# Reading a nanobody interface on a DUF3793 protein

A phenylalanine stands out in one loop of our target, a DUF3793 domain-containing protein, offering an aromatic ring right beside an aspartate. We study a nanobody (VHH) modelled against this site. All structures and outcomes here come from computational prediction, not measurement, and real binding may differ.

Target sequence: MSEEMLVCHCSPTLAGLKTGSLFSCPYSSQKMIIKEIREFNQKLTQKGIRIIPVRISDKRMLVYVYRPEKLKEDFSDEKTQIILKCKGYDCTNLSQCICRLIQKLQSDPDFPHEIGLFLGYPAEDVKGFIENKAACSKCSGCWKVYGDEQAARILFKKYKKCTEIYCRRWKSGVAVEQLTITI

Starting nanobody: QVQLVETGGGLVQAGGSLRLSCVASGGLADEVRMGWFRQAPGKERDFVAGIDLNYGNTYYQDSVKGRFTISRDNAKNTVYLQMNSLKPEDTAVYYCKARQMHLGGDFRIDDVWGRGTLVTVSS

Predicted starting complex, target first:
Amino acid sequence: MSEEMLVCHCSPTLAGLKTGSLFSCPYSSQKMIIKEIREFNQKLTQKGIRIIPVRISDKRMLVYVYRPEKLKEDFSDEKTQIILKCKGYDCTNLSQCICRLIQKLQSDPDFPHEIGLFLGYPAEDVKGFIENKAACSKCSGCWKVYGDEQAARILFKKYKKCTEIYCRRWKSGVAVEQLTITI
Amino acid sequence: QVQLVETGGGLVQAGGSLRLSCVASGGLADEVRMGWFRQAPGKERDFVAGIDLNYGNTYYQDSVKGRFTISRDNAKNTVYLQMNSLKPEDTAVYYCKARQMHLGGDFRIDDVWGRGTLVTVSS
């Protein structure tokens, strides 16, 4: 797992704008990628970042990068708690929620739709996606906004701009630690 | 733009076998689960079997366990459904589905369906 992958996939989270990010990471040695994740956690945990693998195969790993304090704040929202309880999560135990998500990623034939809540998407957008998917025979859309559309468009533009700036700064020699905001 | 094309449907006698193929073209997302669904006349589209392309996990409806086998050929971007010991109640249009999770800054989950292939099992 490289600094480039963190910056290009996780910049809004590193910048403190987003609760979490998820990316797929190819690897050749499981021992080595686990060591690399530990080293990144050592550098970034004090800045409010946690990095964990949520799925592992022979050659690929699904990596979750998040801010535990932002996730805790997100999970205090009443609308979010309703969705999580319906999907079998214990909202009072963040570690249980993450373990449950990992179990669902492994055991369910489909991806858990509530994963958006772990990434910082608004509860109303996640709920609306689940409900409209059930009413639609085919869904090919992007993450759709069902709440405050204007606020969401501003936020998505901010995420995209953040990624562009962070990728450019990293390519010019700025280390990932310098790019990561302390919260 | 991923496209799914099913082949291998047809007419078969009860107790016989068929092998369905689903070929994906157009480039798959970072995380993909593929599967087979079937729709008998006048009924809803039901899950039959699924496979996680990245991790190899397989999933089966109870009524097909032991009779149907899902598999993949990653080099050909193809998923197979081997159907053995076929029964008249297996008669349906069989659809291939891909659920894709696109990772990174433009996170999204989408579904792609094939057009379906008819399987008719005669008594």

Numbering runs sequentially along each chain, without an antibody numbering scheme. The phenylalanine is target F111, in the loop spanning D108 to P112. Nearby strands carry target R55, R60 and the L22 to S24 stretch, while L119, Y121 and W143 form a hydrophobic patch. Substitutions always refer to the binder, and each variant is built on the current lead, initially the starting nanobody.

## 1. R33I and D52R

In the R33I, D52R mutant, predicted target binding is greatly diminished. In the lead, binder R33 (CDR1) hydrogen-bonds to the backbone of target L105, D108 and D110, and binder D52 (CDR2) forms a salt bridge with target R55. Isoleucine cannot donate those bonds, and arginine at 52 would face a like charge. Either could explain why the variant finds no reliable placement.

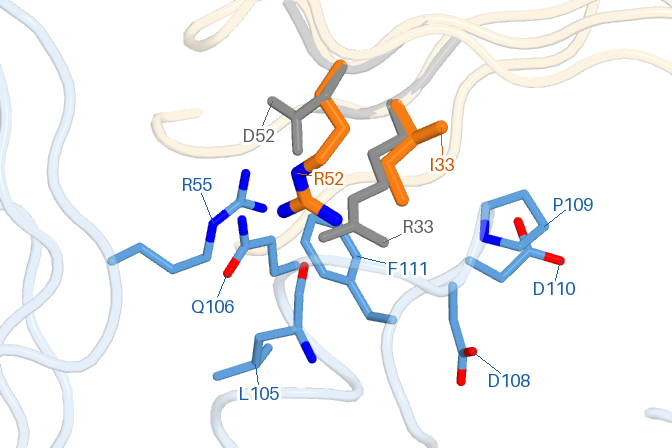
R33I and D52R, laid onto the earlier pose near target R55, L105, D108 and D110, with old side chains gray, new ones orange and target residues blue. Each close-up shows one of several predicted models, with close polar atoms joined by dashes; a bond that most other predictions lack is treated as absent in the text.

## 2. Y59N and I109Q

Predicted affinity for Y59N with I109Q is compromised. Binder Y59 (CDR2) lies along target S107, D108 and P109 and hydrogen-bonds to the Q106 backbone, which the shorter asparagine may not reach. Binder I109 (CDR3) only grazes target F111, I115 and F129. The variant's pose is uncertain, and the two effects cannot be separated.

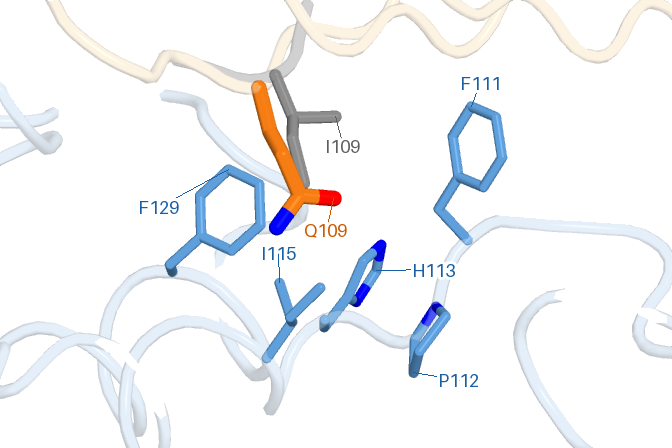
I109Q with target F111, H113, I115 and F129.

## 3. Q100L

Compared with the current lead, the binder carrying Q100L shows essentially no change in predicted affinity. Binder Q100 (CDR3) just brushes target F111, and leucine makes no lasting contact. Added hydrophobicity presumably needs a surface to bury against. The lead stays.

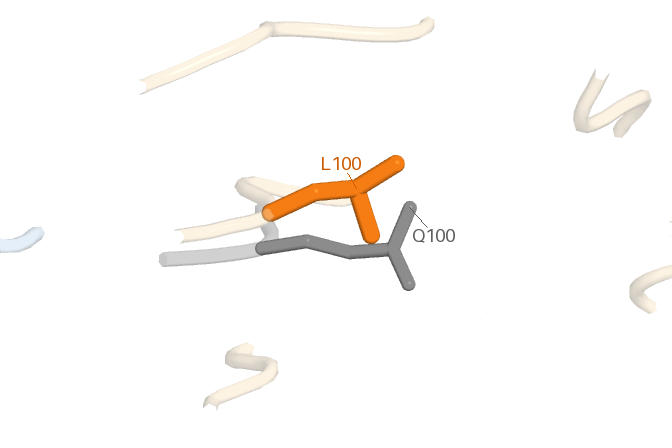
Q100L, with no target residue close enough to be drawn.

## 4. D52L and D110E

Here we evaluate D52L with D110E, and the result is a far looser predicted binder. Leucine removes the charge that pairs with target R55. Binder D110 (CDR3), distinct from the target's D110, has no persistent contact to lose. That makes position 52 the likelier cause, though no dependable pose is available to confirm it.

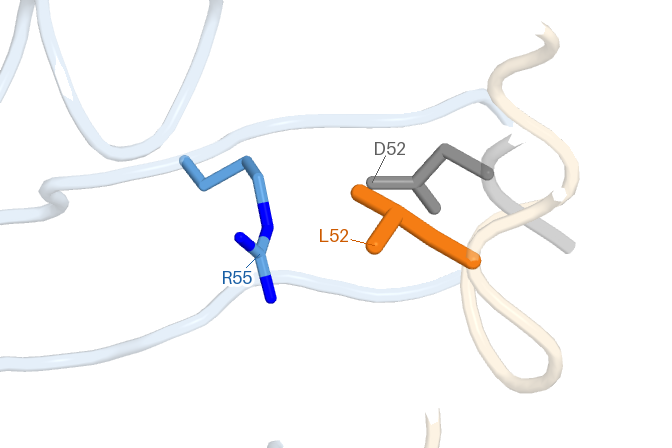
D52L beside target R55.

## 5. E31N and F107P

Engineered into the current lead, E31N and F107P loosen predicted binding sharply. Binder E31 (CDR1) rests against target F111, while binder F107 (CDR3) covers target L119, Y121 and W143. Proline offers much less surface and constrains the backbone, and asparagine shortens and neutralizes position 31. Both may contribute, and the model cannot place the variant with confidence.

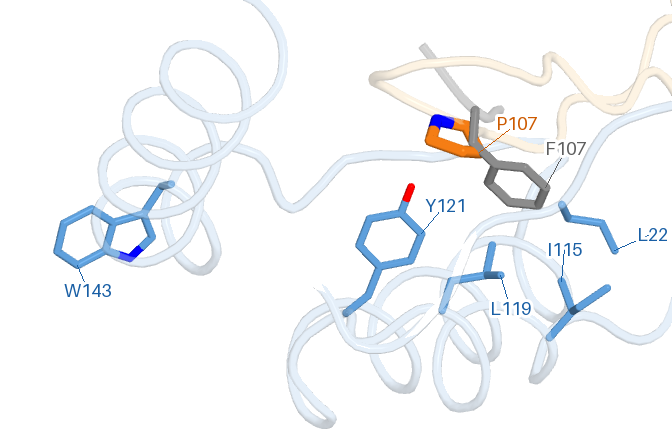
F107P with target L22, I115, L119, Y121 and W143.

## 6. Y59N and G104L

The Y59N, G104L mutant has greatly diminished predicted binding and no settled pose. The binder again gives up the tyrosine lying along target Q106 to P109. Binder G104 (CDR3) makes no regular contact, but glycine can adopt backbone angles that leucine disfavors. Both Y59N variants fare poorly, which suggests the ring matters without isolating its role.

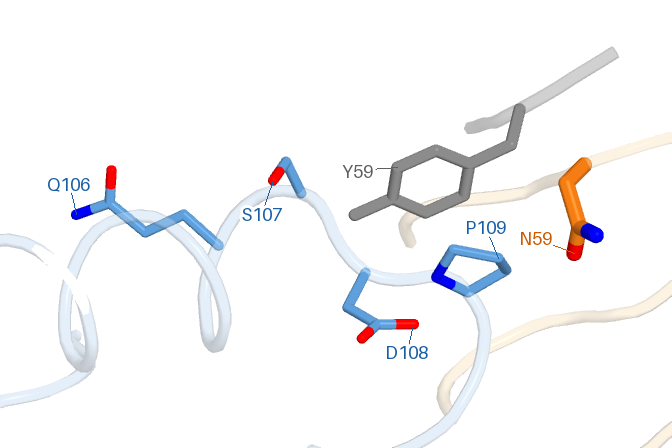
Y59N beside target Q106, S107, D108 and P109.

## 7. R33I

For R33I alone, predicted affinity is compromised. Isoleucine leans on target P109 and F111 but loses arginine's hydrogen bonds to the L105, D108 and D110 backbone. Binder Y59 also loses its bond to target Q106. Elsewhere, binder E31 pairs with target R55, binder N57 bonds to the Q106 backbone, and binder I109 meets target H113. These gains apparently fail to replace a hydrogen-bond donor at 33.

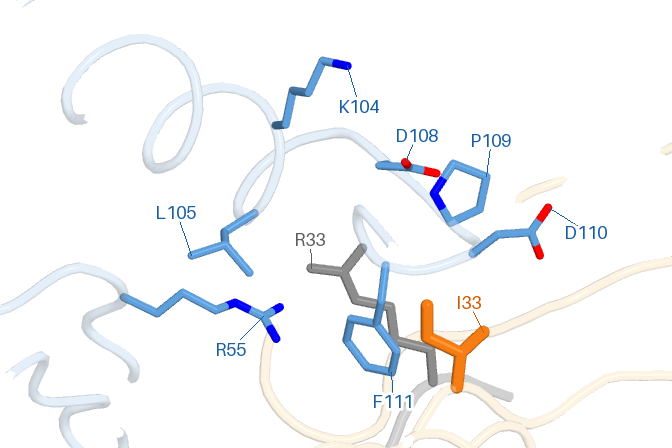
R33I with target R55, L105 and the loop from D108 to F111.

## 8. V32Y and F107V

Relative to the current lead, the binder carrying V32Y and F107V shows a large loss of predicted affinity. Binder V32 (CDR1) sits at the fringe of target F111, where tyrosine may be hard to accommodate. Valine keeps position 107 hydrophobic but is probably too short to span target L119, Y121 and W143. Without a trustworthy pose, both explanations remain open.

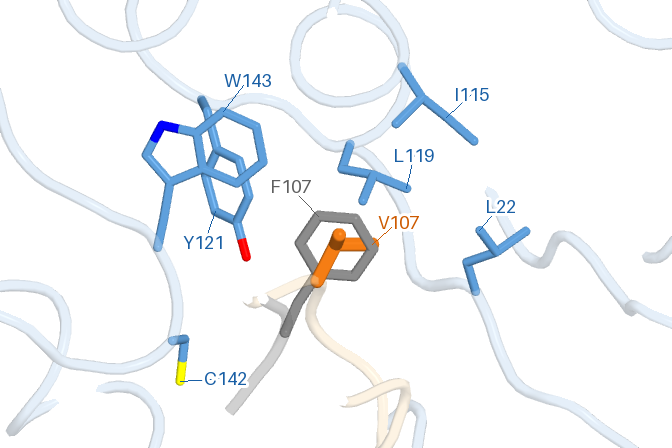
F107V with target L119, Y121, C142 and W143.

## 9. R33L

With R33L under evaluation, we obtain a far looser predicted binder that has no well-defined placement. Like isoleucine, leucine offers nothing to the target's backbone carbonyls around L105 and D108. Both single substitutions remove the positive charge near target R55, yet both lose ground, so the hydrogen bonds seem to outweigh that repulsion. The contacts do not explain why leucine fares worse.

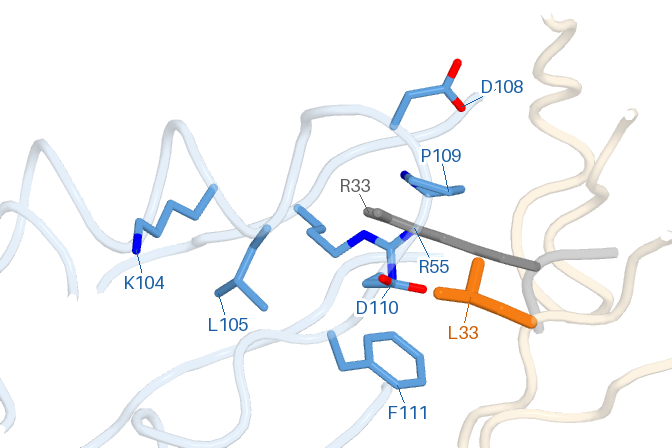
R33L with target R55, L105, D108, D110 and F111.

## 10. F107I and D111F

Introduced together, F107I and D111F greatly loosen predicted binding, leaving the pose unresolved. Branched isoleucine lacks the flat ring that meets target Y121 and W143. Binder D111 (CDR3), only marginally in contact with target K133, trades its charge for bulk. Each replacement of binder F107 accompanies a large loss, although always alongside another substitution.

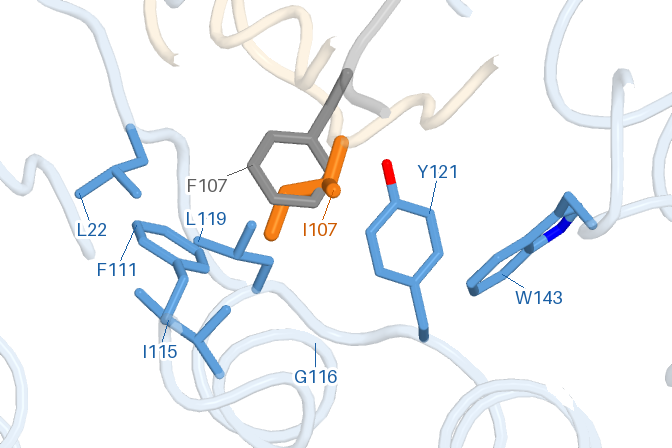
F107I with target I115, L119, Y121 and W143.

## 11. R33Q and I109D

In the R33Q, I109D mutant, predicted binding is greatly diminished and no convincing pose emerges. Glutamine can donate hydrogen bonds, but it is neutral and shorter than the arginine that reaches the target's L105 backbone. Aspartate at binder 109 would put a charge near hydrophobic target F111, I115 and F129. Either change could be costly.

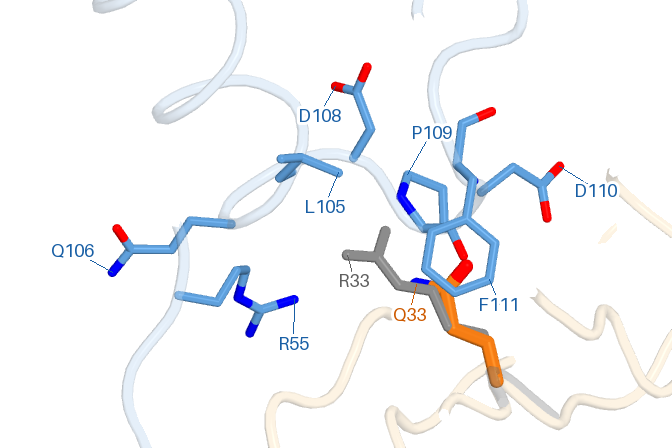
R33Q, laid onto the earlier pose, with target R55, L105, D108 and D110.

## 12. R99Q

Predicted affinity for R99Q is greatly improved. Binder R99 (CDR3) forms a salt bridge with target D110 and a hydrogen bond with H113. Glutamine gives up both, stays against target D110 and F111, and hydrogen-bonds to the F111 backbone. Binder I109 now contacts target H113, while binder R33 loses its packing against target D110.

Why might losing a salt bridge help? Binder K97 already pairs with target D110, so a second cation may add little, and a smaller neutral amide may fit the loop better. This variant becomes the current lead.

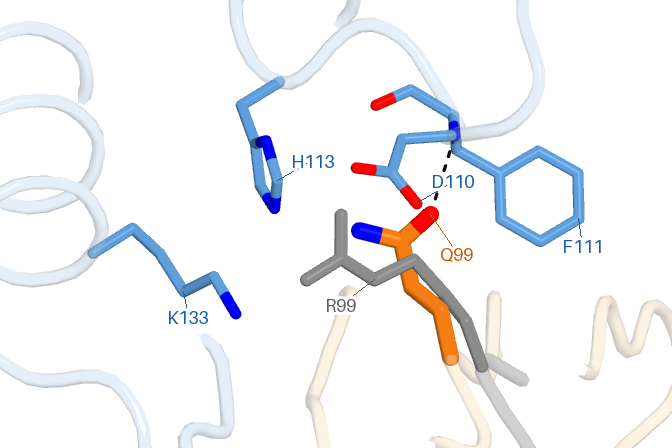
R99Q with target D110, F111, H113 and K133.

## 13. L103Q and D111W

Compared with the current lead, the binder carrying L103Q and D111W shows about the same predicted affinity. Binder L103 (CDR3) contacts target L22, F23, S24 and L62. Glutamine keeps F23 and S24 and bonds to the S24 backbone. Tryptophan brings the previously unengaged position 111 against target F129 and K133. Binder E31 gains a bond to target S24 and binder R33 regains its packing on target D110, but binder I109 leaves H113. Gains and losses may cancel, and neither substitution is kept.

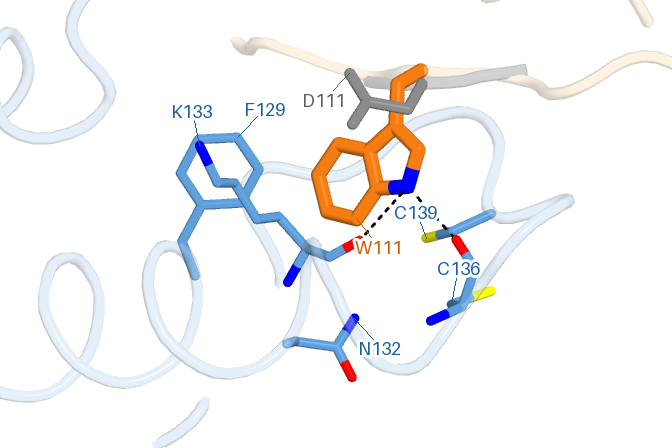
D111W with target F129, N132 and K133.

## 14. E31I

Evaluating E31I, we find a far looser predicted binder with no reliable pose. In the current lead, binder E31 forms a salt bridge with target R60 as well as touching F111. Isoleucine might suit the ring but cannot pair with arginine. This isolated change suggests that the acid matters, consistent with the loss seen when E31N accompanies F107P.

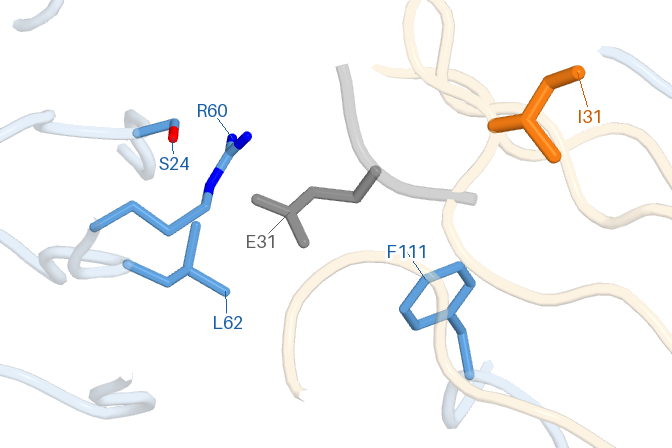
E31I, laid onto the earlier pose, with target S24, R60, L62 and F111.

## 15. R33K and G105P

Engineered into the current lead, R33K and G105P tighten predicted binding. Lysine keeps the backbone bonds to target L105 and D108, trades the D110 bond for packing, and remains against F111 and near R55. Unlike isoleucine, leucine or glutamine, it is still a long, positively charged donor.

Proline at binder 105 (CDR3) only skims target Y121 and F156, but may stiffen the loop. Binder E31 gains a salt bridge with target R55, binder Y55 bonds to the target's I56 backbone, and binder N57 switches from target R55 to the Q106 backbone. Credit cannot be divided, and both substitutions enter the lead.

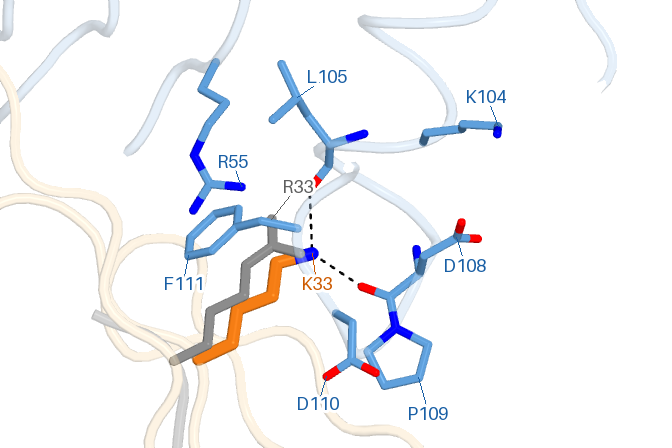
R33K with target R55, L105, D108, D110 and F111.

## 16. N54E and P105V

The N54E, P105V mutant has enhanced predicted binding. Binder N54 (CDR2) is only lightly in touch with target R55 and S57. Glutamate hydrogen-bonds to S57 and lies against K59 and R60, whose positive charges plausibly offset nearby target D58. Valine at binder 105 gains hydrophobic contact with target P12. Binder Y55 and N57 lose their recent bonds to the target backbone. Either substitution may drive the gain, and both are carried forward.

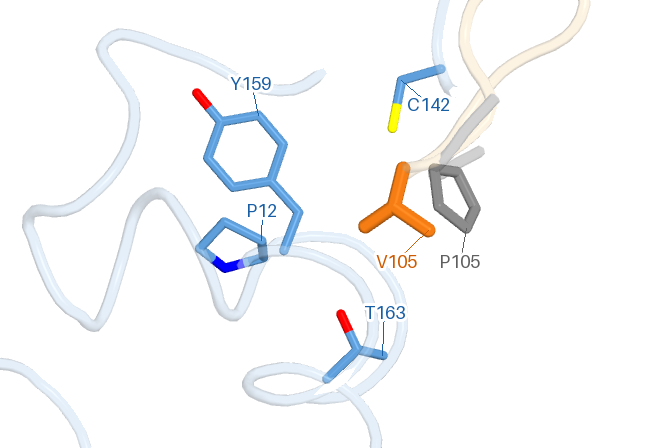
P105V with target P12, C142, Y159 and T163.

## 17. D52N

Predicted affinity for D52N is severely compromised. Asparagine nearly matches aspartate in shape, but the salt bridge with target R55 dwindles to a glancing contact. Binder D30 also loses its salt bridge with target R60, binder E31 leaves target L62, and binder K33 loses its bond to the L105 backbone. Together with the arginine and leucine variants, this implies that the negative charge at 52 helps seat the neighboring loops. The lead stays.

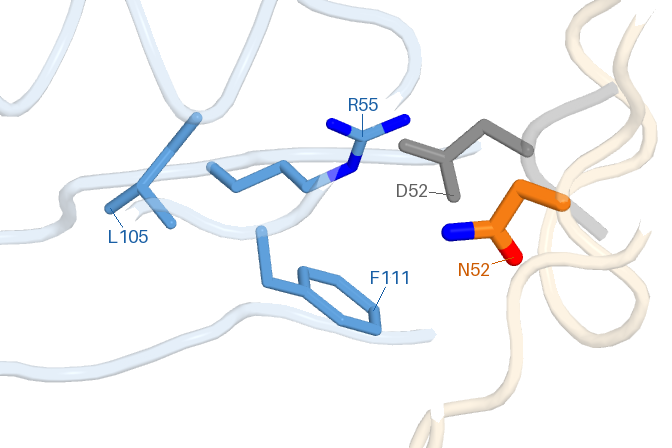
D52N with target R55, L105 and F111.

## What this target wants from a binder

The best design overall is variant 16, carrying R33K, N54E, R99Q and G105V relative to the start. Its modelled interface is confident, and its predicted binding is far better than the starting nanobody's.

Final nanobody: QVQLVETGGGLVQAGGSLRLSCVASGGLADEVKMGWFRQAPGKERDFVAGIDLEYGNTYYQDSVKGRFTISRDNAKNTVYLQMNSLKPEDTAVYYCKAQQMHLGVDFRIDDVWGRGTLVTVSS

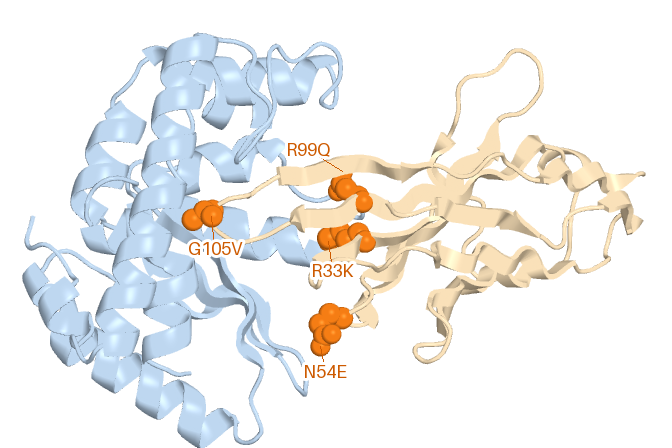
The whole final complex, with the target pale blue, the binder pale orange and side chains that differ from the start as orange spheres.

The predictions favor acids facing the target's basic strands. Binder E31 and D52 pair with target R55 and have the clearest support, while binder D30 and E54 lie against R60.

Around the target's F111 loop, they favor a long cationic donor at binder 33 and neutral glutamine at 99, with binder K97 pairing with target D110. Bonds to the target's backbone feature at both 33 and 99.

On evidence from paired substitutions, they also favor aromatic rings at binder 59, along target Q106 to P109, and at 107, against I115, L119 and Y121. Valine at 105 suits target P12, while positions 100, 103 and 111 appear more tolerant.

The changes to avoid, by these predictions, are removing the charge at 31 or 52, placing an aliphatic residue at 33, and shrinking the rings at 59 or 107.